Editing a minibinder against a Chryseobacterium DUF3806 protein

The target was a DUF3806 domain-containing protein from Chryseobacterium. Its binding site comprised a strand near the end of the chain shown, neighbouring helices and several loops.

Target sequence: MKTTDNEKFENFIFHLDEIVQNFIKRINSKGYDIDFEKNSIEKFEKYILENNIKVEDNDYYDGACYLGELFRHIYGGNWILDTNKKSIFFNKPVIDYGSESGVLFSSFNALRAIIIKQQSGTLEKIIESNTNPKKIDINFK

Starting minibinder, 65 residues: MRISLEELLEYLAKKYNMVSAEVYIPDGNVSIEMYDEDGDGERFVLEYIDDDEILFDADVLLKVQ

This is the structural model for those sequences.
Amino acid sequence: MKTTDNEKFENFIFHLDEIVQNFIKRINSKGYDIDFEKNSIEKFEKYILENNIKVEDNDYYDGACYLGELFRHIYGGNWILDTNKKSIFFNKPVIDYGSESGVLFSSFNALRAIIIKQQSGTLEKIIESNTNPKKIDINFK
Amino acid sequence: MRISLEELLEYLAKKYNMVSAEVYIPDGNVSIEMYDEDGDGERFVLEYIDDDEILFDADVLLKVQ
């Protein structure tokens, strides 16, 4: 991991709370009534879908910051910088919530999935599948 | 081009000399923990955003290089 990547992660953490609070204010001014309770999962997804948020929009980054904090409030965990070079999360912020499987939660990846699928209920399924993932054991004989 | 989970796992097992895998499928990605004969592990995490079948774009093979 390079020093520059550590600096980007430190800046992410430093600005996170401000970004999240500003996002909540902005979205709630539009009437979505989000906070850090579980029912905000559905409300946040509704905002994303109804407003046609795309991965290139500012609300993608800010929304992923909020979603990560929402996840941490509900399930616990810590933001970490993924150092695994064989992961799509390499050098990206992810949440280590202490899963026995070692699975991490990426709010950026989850939001990208919502945007691509364009289906109500996707976020709830993503979170459920992350916290209780389908496991397949395979032996190569 | 699309490949199956089985094809992906066989490719990775051959490339990294792995004898077993634990695959976890959170929607949005797939986490593949593979082990060699000595029990040493590697974890691969790949994008997966779909569907009734577990299929991958073949470009995923370039990303695990």

The binder's second strand paired through backbone hydrogen bonds with the target segment from Lys134 to Phe140, while its fourth strand ran along the target loop from Asn84 to Phe89. All structures and changes in binding were computed, not measured. Each design was made from, and compared with, the best so far, called the incumbent.

The first design changed binder isoleucine 49 to leucine and ranked lower. Ile49, in a loop, had no lasting partner, whereas Leu49 lay against target Ile116, and binder Glu42 gained a salt bridge to target Lys86. These added contacts did not explain the decline, and the edit was dropped.

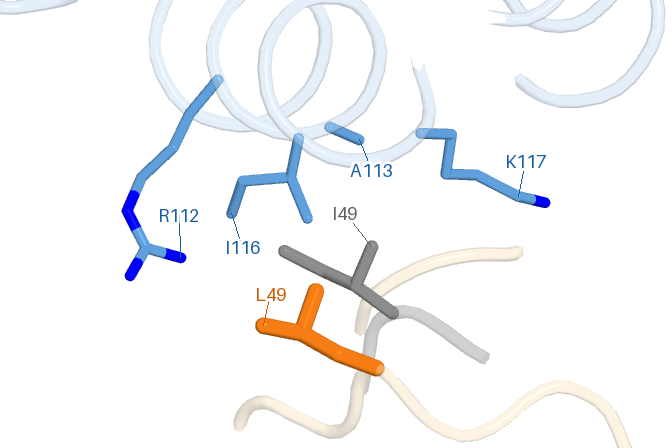
Isoleucine 49 to leucine, with the old side chain gray, the new one orange, and target Arg112, Ala113, Ile116 and Lys117 blue. These views use one predicted model apiece and draw its polar contacts as dashes; the text counts only contacts that most of the models share.

Changing aspartate 27 to lysine together with arginine 43 to lysine left predicted affinity about the same. Loop residue 27 exchanged a salt bridge with target Lys117 for packing against target Lys125. In the fourth strand, residue 43 shifted a hydrogen bond from the backbone of target Ser101 to that of Gly102. The exchanges may have balanced, and the starting design remained the incumbent.

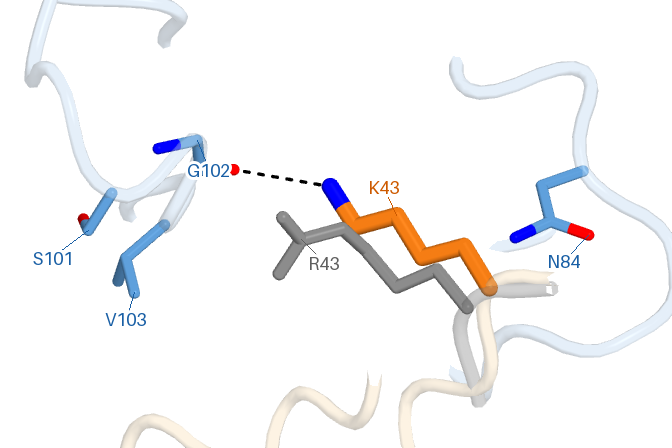
Arginine 43 to lysine, with target Asn84, Ser101, Gly102 and Val103.

With asparagine 29 changed to aspartate, the binder was predicted to bind far worse. Asn29, in the third strand, had formed a hydrogen bond with target Asn109, and the variant could not be placed reliably. Aspartate has a similar shape but adds a charge and lacks the amide's hydrogen bond donor, either of which may have mattered.

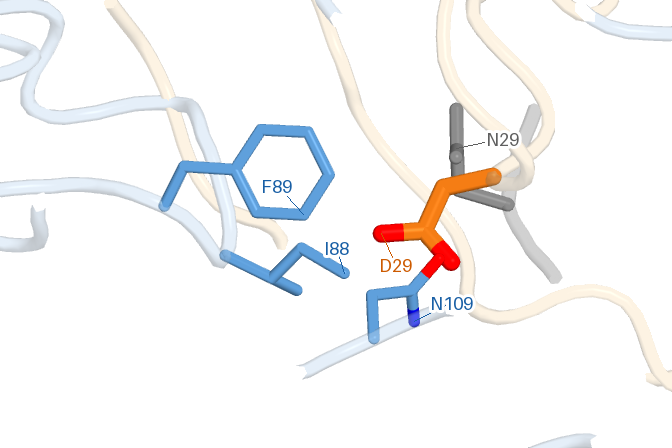
Asparagine 29 to aspartate, overlaid on the incumbent's pose, with target Ile88, Phe89 and Asn109.

Methionine 18 to leucine ranked worse. Both loop residues only grazed target Phe140, and binder Glu42 again gained a salt bridge to target Lys86. The contacts offered no reason for the loss, and Met18 stayed.

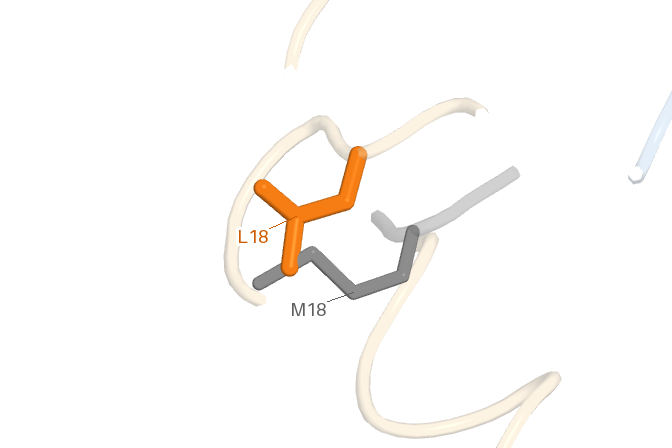
Methionine 18 to leucine, with no target residue near enough to draw.

Valine 23 to glycine, combined with glutamate 47 to tryptophan, was expected to reduce affinity greatly. The Val23 backbone had paired with target Ile136, while Glu47, in the fourth strand, had touched target Ile88 and formed a salt bridge with Arg112. No dependable complex emerged. Glycine may have loosened the second strand, or tryptophan may have fitted poorly, but the effects could not be separated.

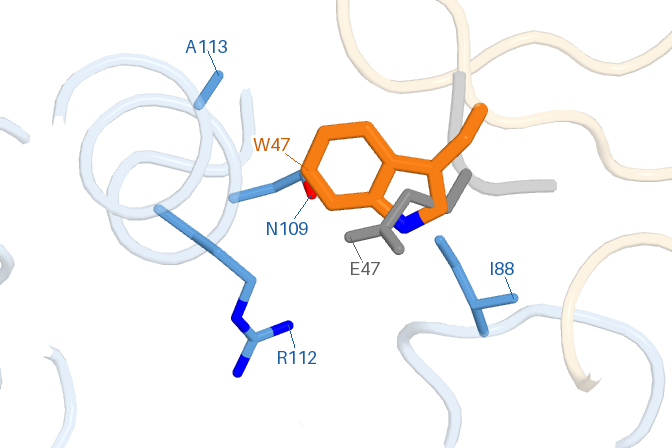
Glutamate 47 to tryptophan, with target Ile88, Asn109, Arg112 and Ala113.

The next design changed proline 26 to methionine and arginine 43 to glutamate, and it was predicted to bind better. At the end of the second strand, Met26 kept proline's contacts with target Val103 and Asn130 and also reached Ser129 and Pro133, while binder Ile25 gained packing against target Ile136. Glu43 retained the backbone hydrogen bond to target Asn84 but lost the contacts with Ser101 and Gly102. The longer, flexible methionine plausibly filled its site better, although this design alone could not apportion credit. Both edits passed into the new incumbent.

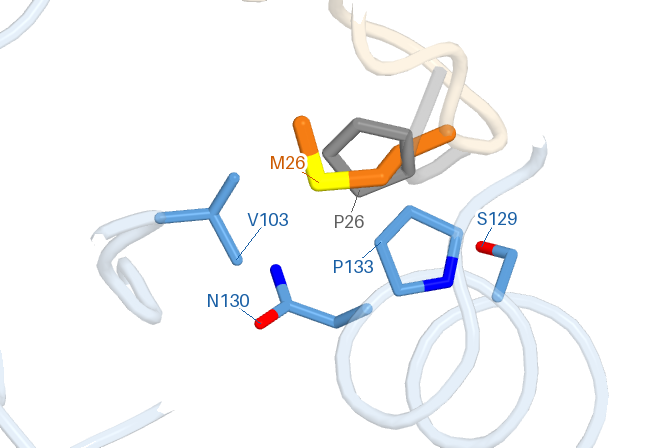
Proline 26 to methionine, with target Val103, Ser129, Asn130 and Pro133.

Predicted affinity was far lower after changing serine 20 to isoleucine and glutamate 43 to tyrosine. Ser20, in the second strand, had only brushed target Ile138, Asn139 and Phe140, and Glu43 had made its backbone hydrogen bond to target Asn84. The variant's placement was uncertain. Either bulkier side chain might have disturbed its strand's fit, and neither was kept.

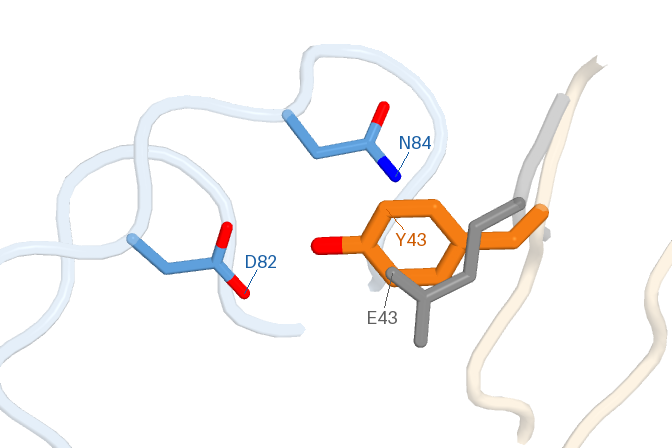
Glutamate 43 to tyrosine, with target Asp82 and Asn84.

A design changing glutamate 22 to arginine and glutamate 47 to methionine ranked lower. In the second strand, Arg22 turned a like-charge approach to target Asp137 into a salt bridge, but brought positive charge beside target Lys135. Met47 lay against target Ile88 and Arg112 without glutamate's salt bridge. The new repulsion or the loss of a polar residue at 47 may have outweighed the gain.

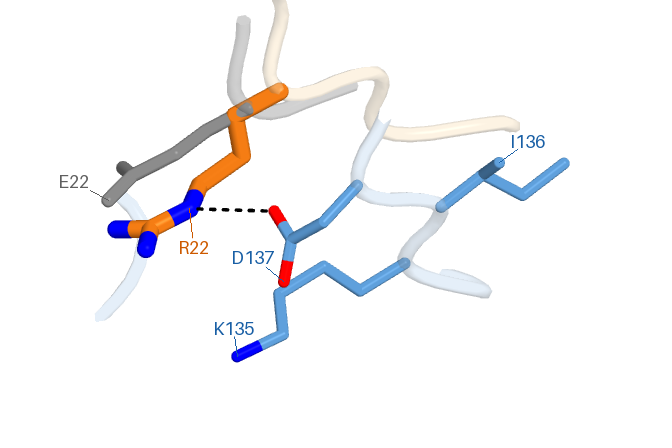
Glutamate 22 to arginine, with target Lys135, Ile136 and Asp137.

Glutamate 42 to tryptophan ranked far worse. Glu42, in the fourth strand, had made only marginal contact with target Lys86, yet the variant had no trustworthy binding position. Perhaps the large ring did not fit beside the target loop, or negative charge near the lysine was useful.

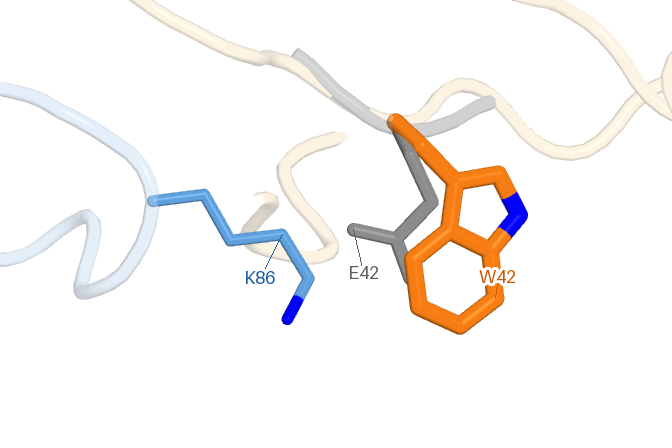
Glutamate 42 to tryptophan, overlaid on the incumbent's pose, with target Lys86.

Aspartate 27 to lysine, now made alone, was expected to enhance affinity and gave the new incumbent. Lys27 kept the packing against target Ile126 and the backbone hydrogen bond to Ser129, and added contact with Lys125, although it approached the like charge of target Lys117. Unlike in the starting design, the aspartate being replaced had no salt bridge to Lys117. Lysine's long hydrocarbon stem may therefore have added packing at less cost than before, though the earlier attempt had also included another edit.

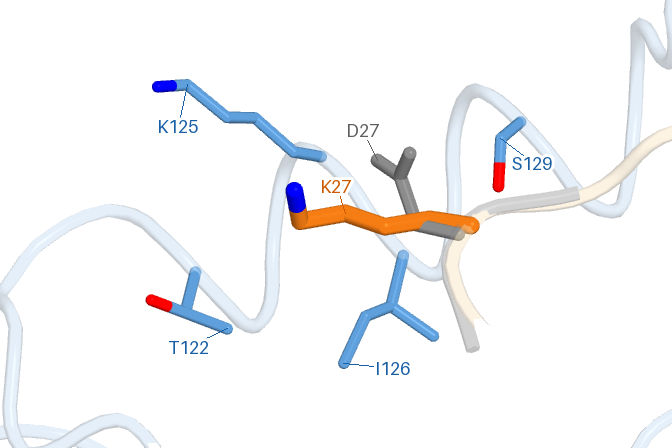
Aspartate 27 to lysine, with target Thr122, Lys125, Ile126 and Ser129.

Serine 20 to threonine ranked about level with the incumbent and was not adopted. Both residues skimmed target Ile138, Asn139 and Phe140, so the extra methyl group apparently found little to do.

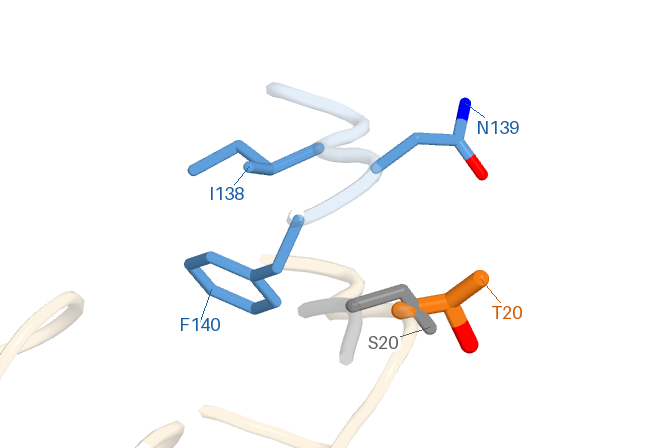
Serine 20 to threonine, with target Ile138, Asn139 and Phe140.

Pairing serine 20 to threonine with phenylalanine 44 to tyrosine made no appreciable difference to predicted affinity. Thr20 remained peripheral, and either ring at 44 rested against target Lys86, suggesting that the hydroxyl added little. Binder Leu9 lost contact with target Ile138. The incumbent stood.

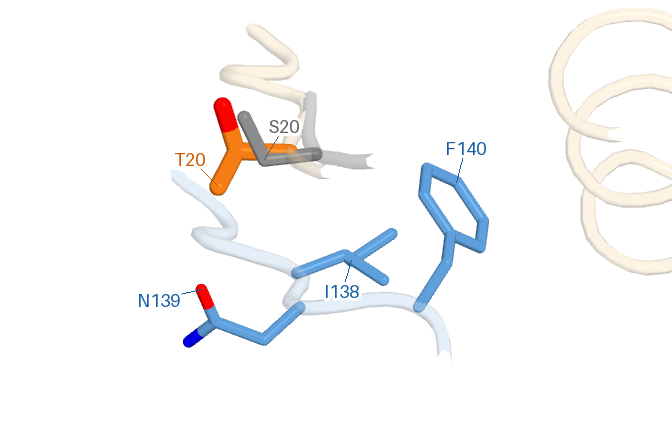
Serine 20 to threonine in the paired design, with target Ile138, Asn139 and Phe140.

Returning methionine 26 to proline gave a design predicted to bind far worse. Proline still touched target Val103 and Asn130 but no longer reached Ser129 or Pro133. This reversal isolated position 26 and supported methionine's part in the earlier gain, probably through its broader packing.

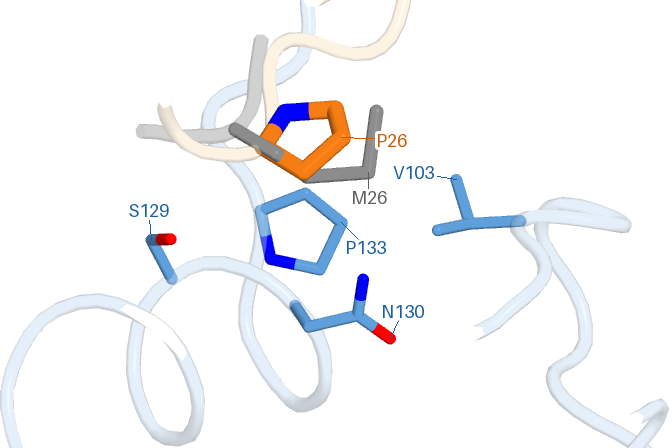
Methionine 26 to proline, with target Val103, Ser129, Asn130 and Pro133.

With glutamate 10 changed to asparagine and serine 20 to threonine, the ranking was essentially unchanged. Glu10, in the binder's helix, had no persistent target contact, and Asn10 scarcely reached target Phe140. Thr20 again made only glancing contacts. Neither edit was carried forward.

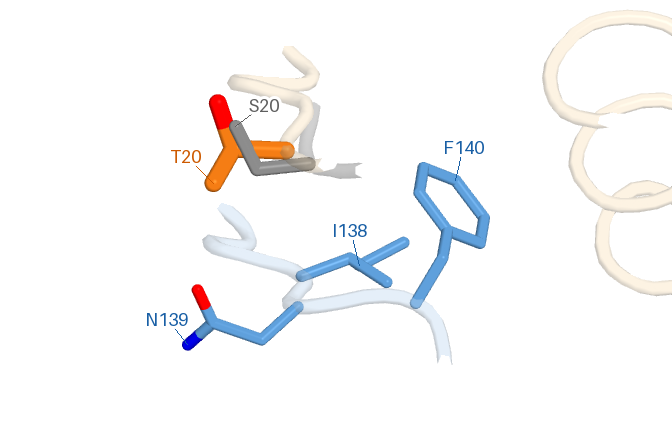
Serine 20 to threonine, beside target Ile138, Asn139 and Phe140.

Serine 31 to tryptophan with glutamate 42 to tryptophan ranked far lower. Ser31, in the third strand, had lightly touched target Val103, and Glu42 by now lay against target Lys86. The complex could not be modelled with confidence. Trp42 had already been damaging alone, so the effect of Trp31 remained unknown.

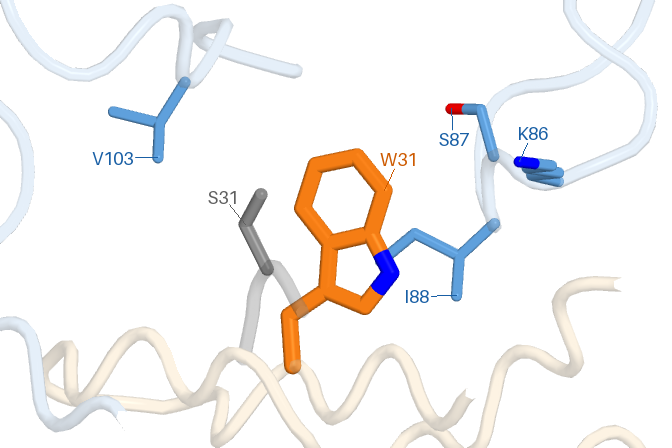
Serine 31 to tryptophan, with target Lys86, Ser87, Ile88 and Val103.

Changing glutamate 43 to asparagine and glutamate 47 to glutamine left predicted affinity about the same. Asn43 added a hydrogen bond to target Asn84, Gln47 preserved the contact with target Ile88, and binder Met26 lost touch with target Pro133. The incumbent's Glu47 no longer bridged to target Arg112, which may explain why its charge seemed dispensable. The incumbent was retained.

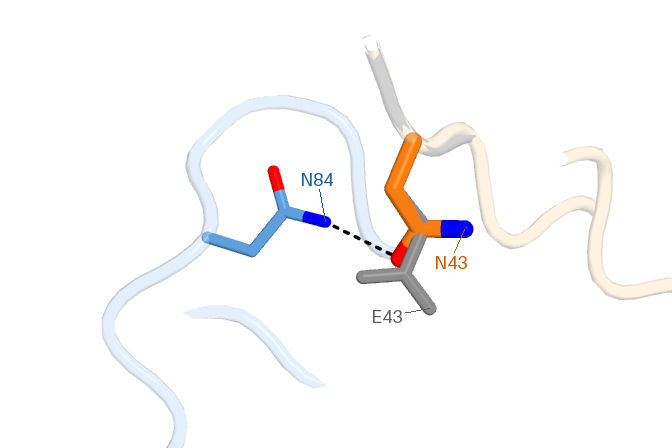
Glutamate 43 to asparagine, with target Asn84.

The best design thus carried proline 26 to methionine, aspartate 27 to lysine and arginine 43 to glutamate. It ranked far higher than the start, and its interface was predicted with confidence.

Final sequence: MRISLEELLEYLAKKYNMVSAEVYIMKGNVSIEMYDEDGDGEEFVLEYIDDDEILFDADVLLKVQ

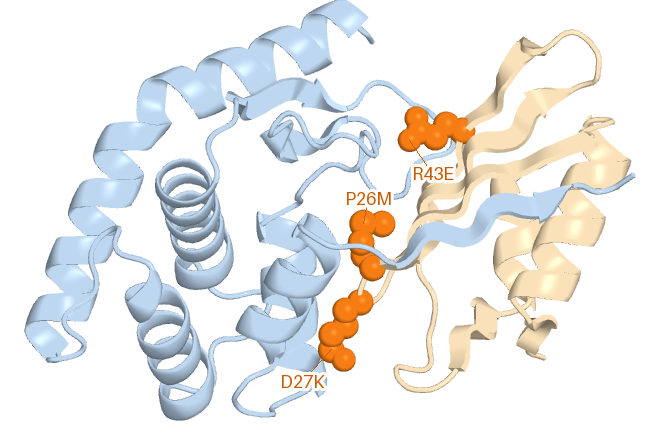
The whole final complex, with the target pale blue, the binder pale orange and the side chains that differ from the start as orange spheres.

Against this target, the predictions favored a binder held by backbone pairing in two places: binder Val19, Ala21, Val23 and Ile25 along the target's terminal strand, and binder Val45 against target Lys86 and Ile88. Nonpolar binder residues Leu9, Ala13, Ala21 and Met34 gathered around target Phe140, while the ring of binder Tyr24 lay against target Val103 and Pro133. The clearest side-chain preferences were flexible, nonpolar methionine at 26, the neutral amide of asparagine at 29 and, alongside Met26 and Glu43, long-chained lysine at 27. In that design, binder Asp51 supplied a salt bridge to target Lys117.

The predictions tolerated modest polar exchanges at binder positions 20, 43 and 47, and tyrosine at 44. They disfavored proline at 26, aspartate at 29, tryptophan at 42 and, less severely, leucine at 18 or 49. Glycine at 23, arginine at 22, methionine at 47 and bulky replacements at 20, 31, 43 or 47 appeared only in paired edits that ranked lower, so they warranted caution without individual blame.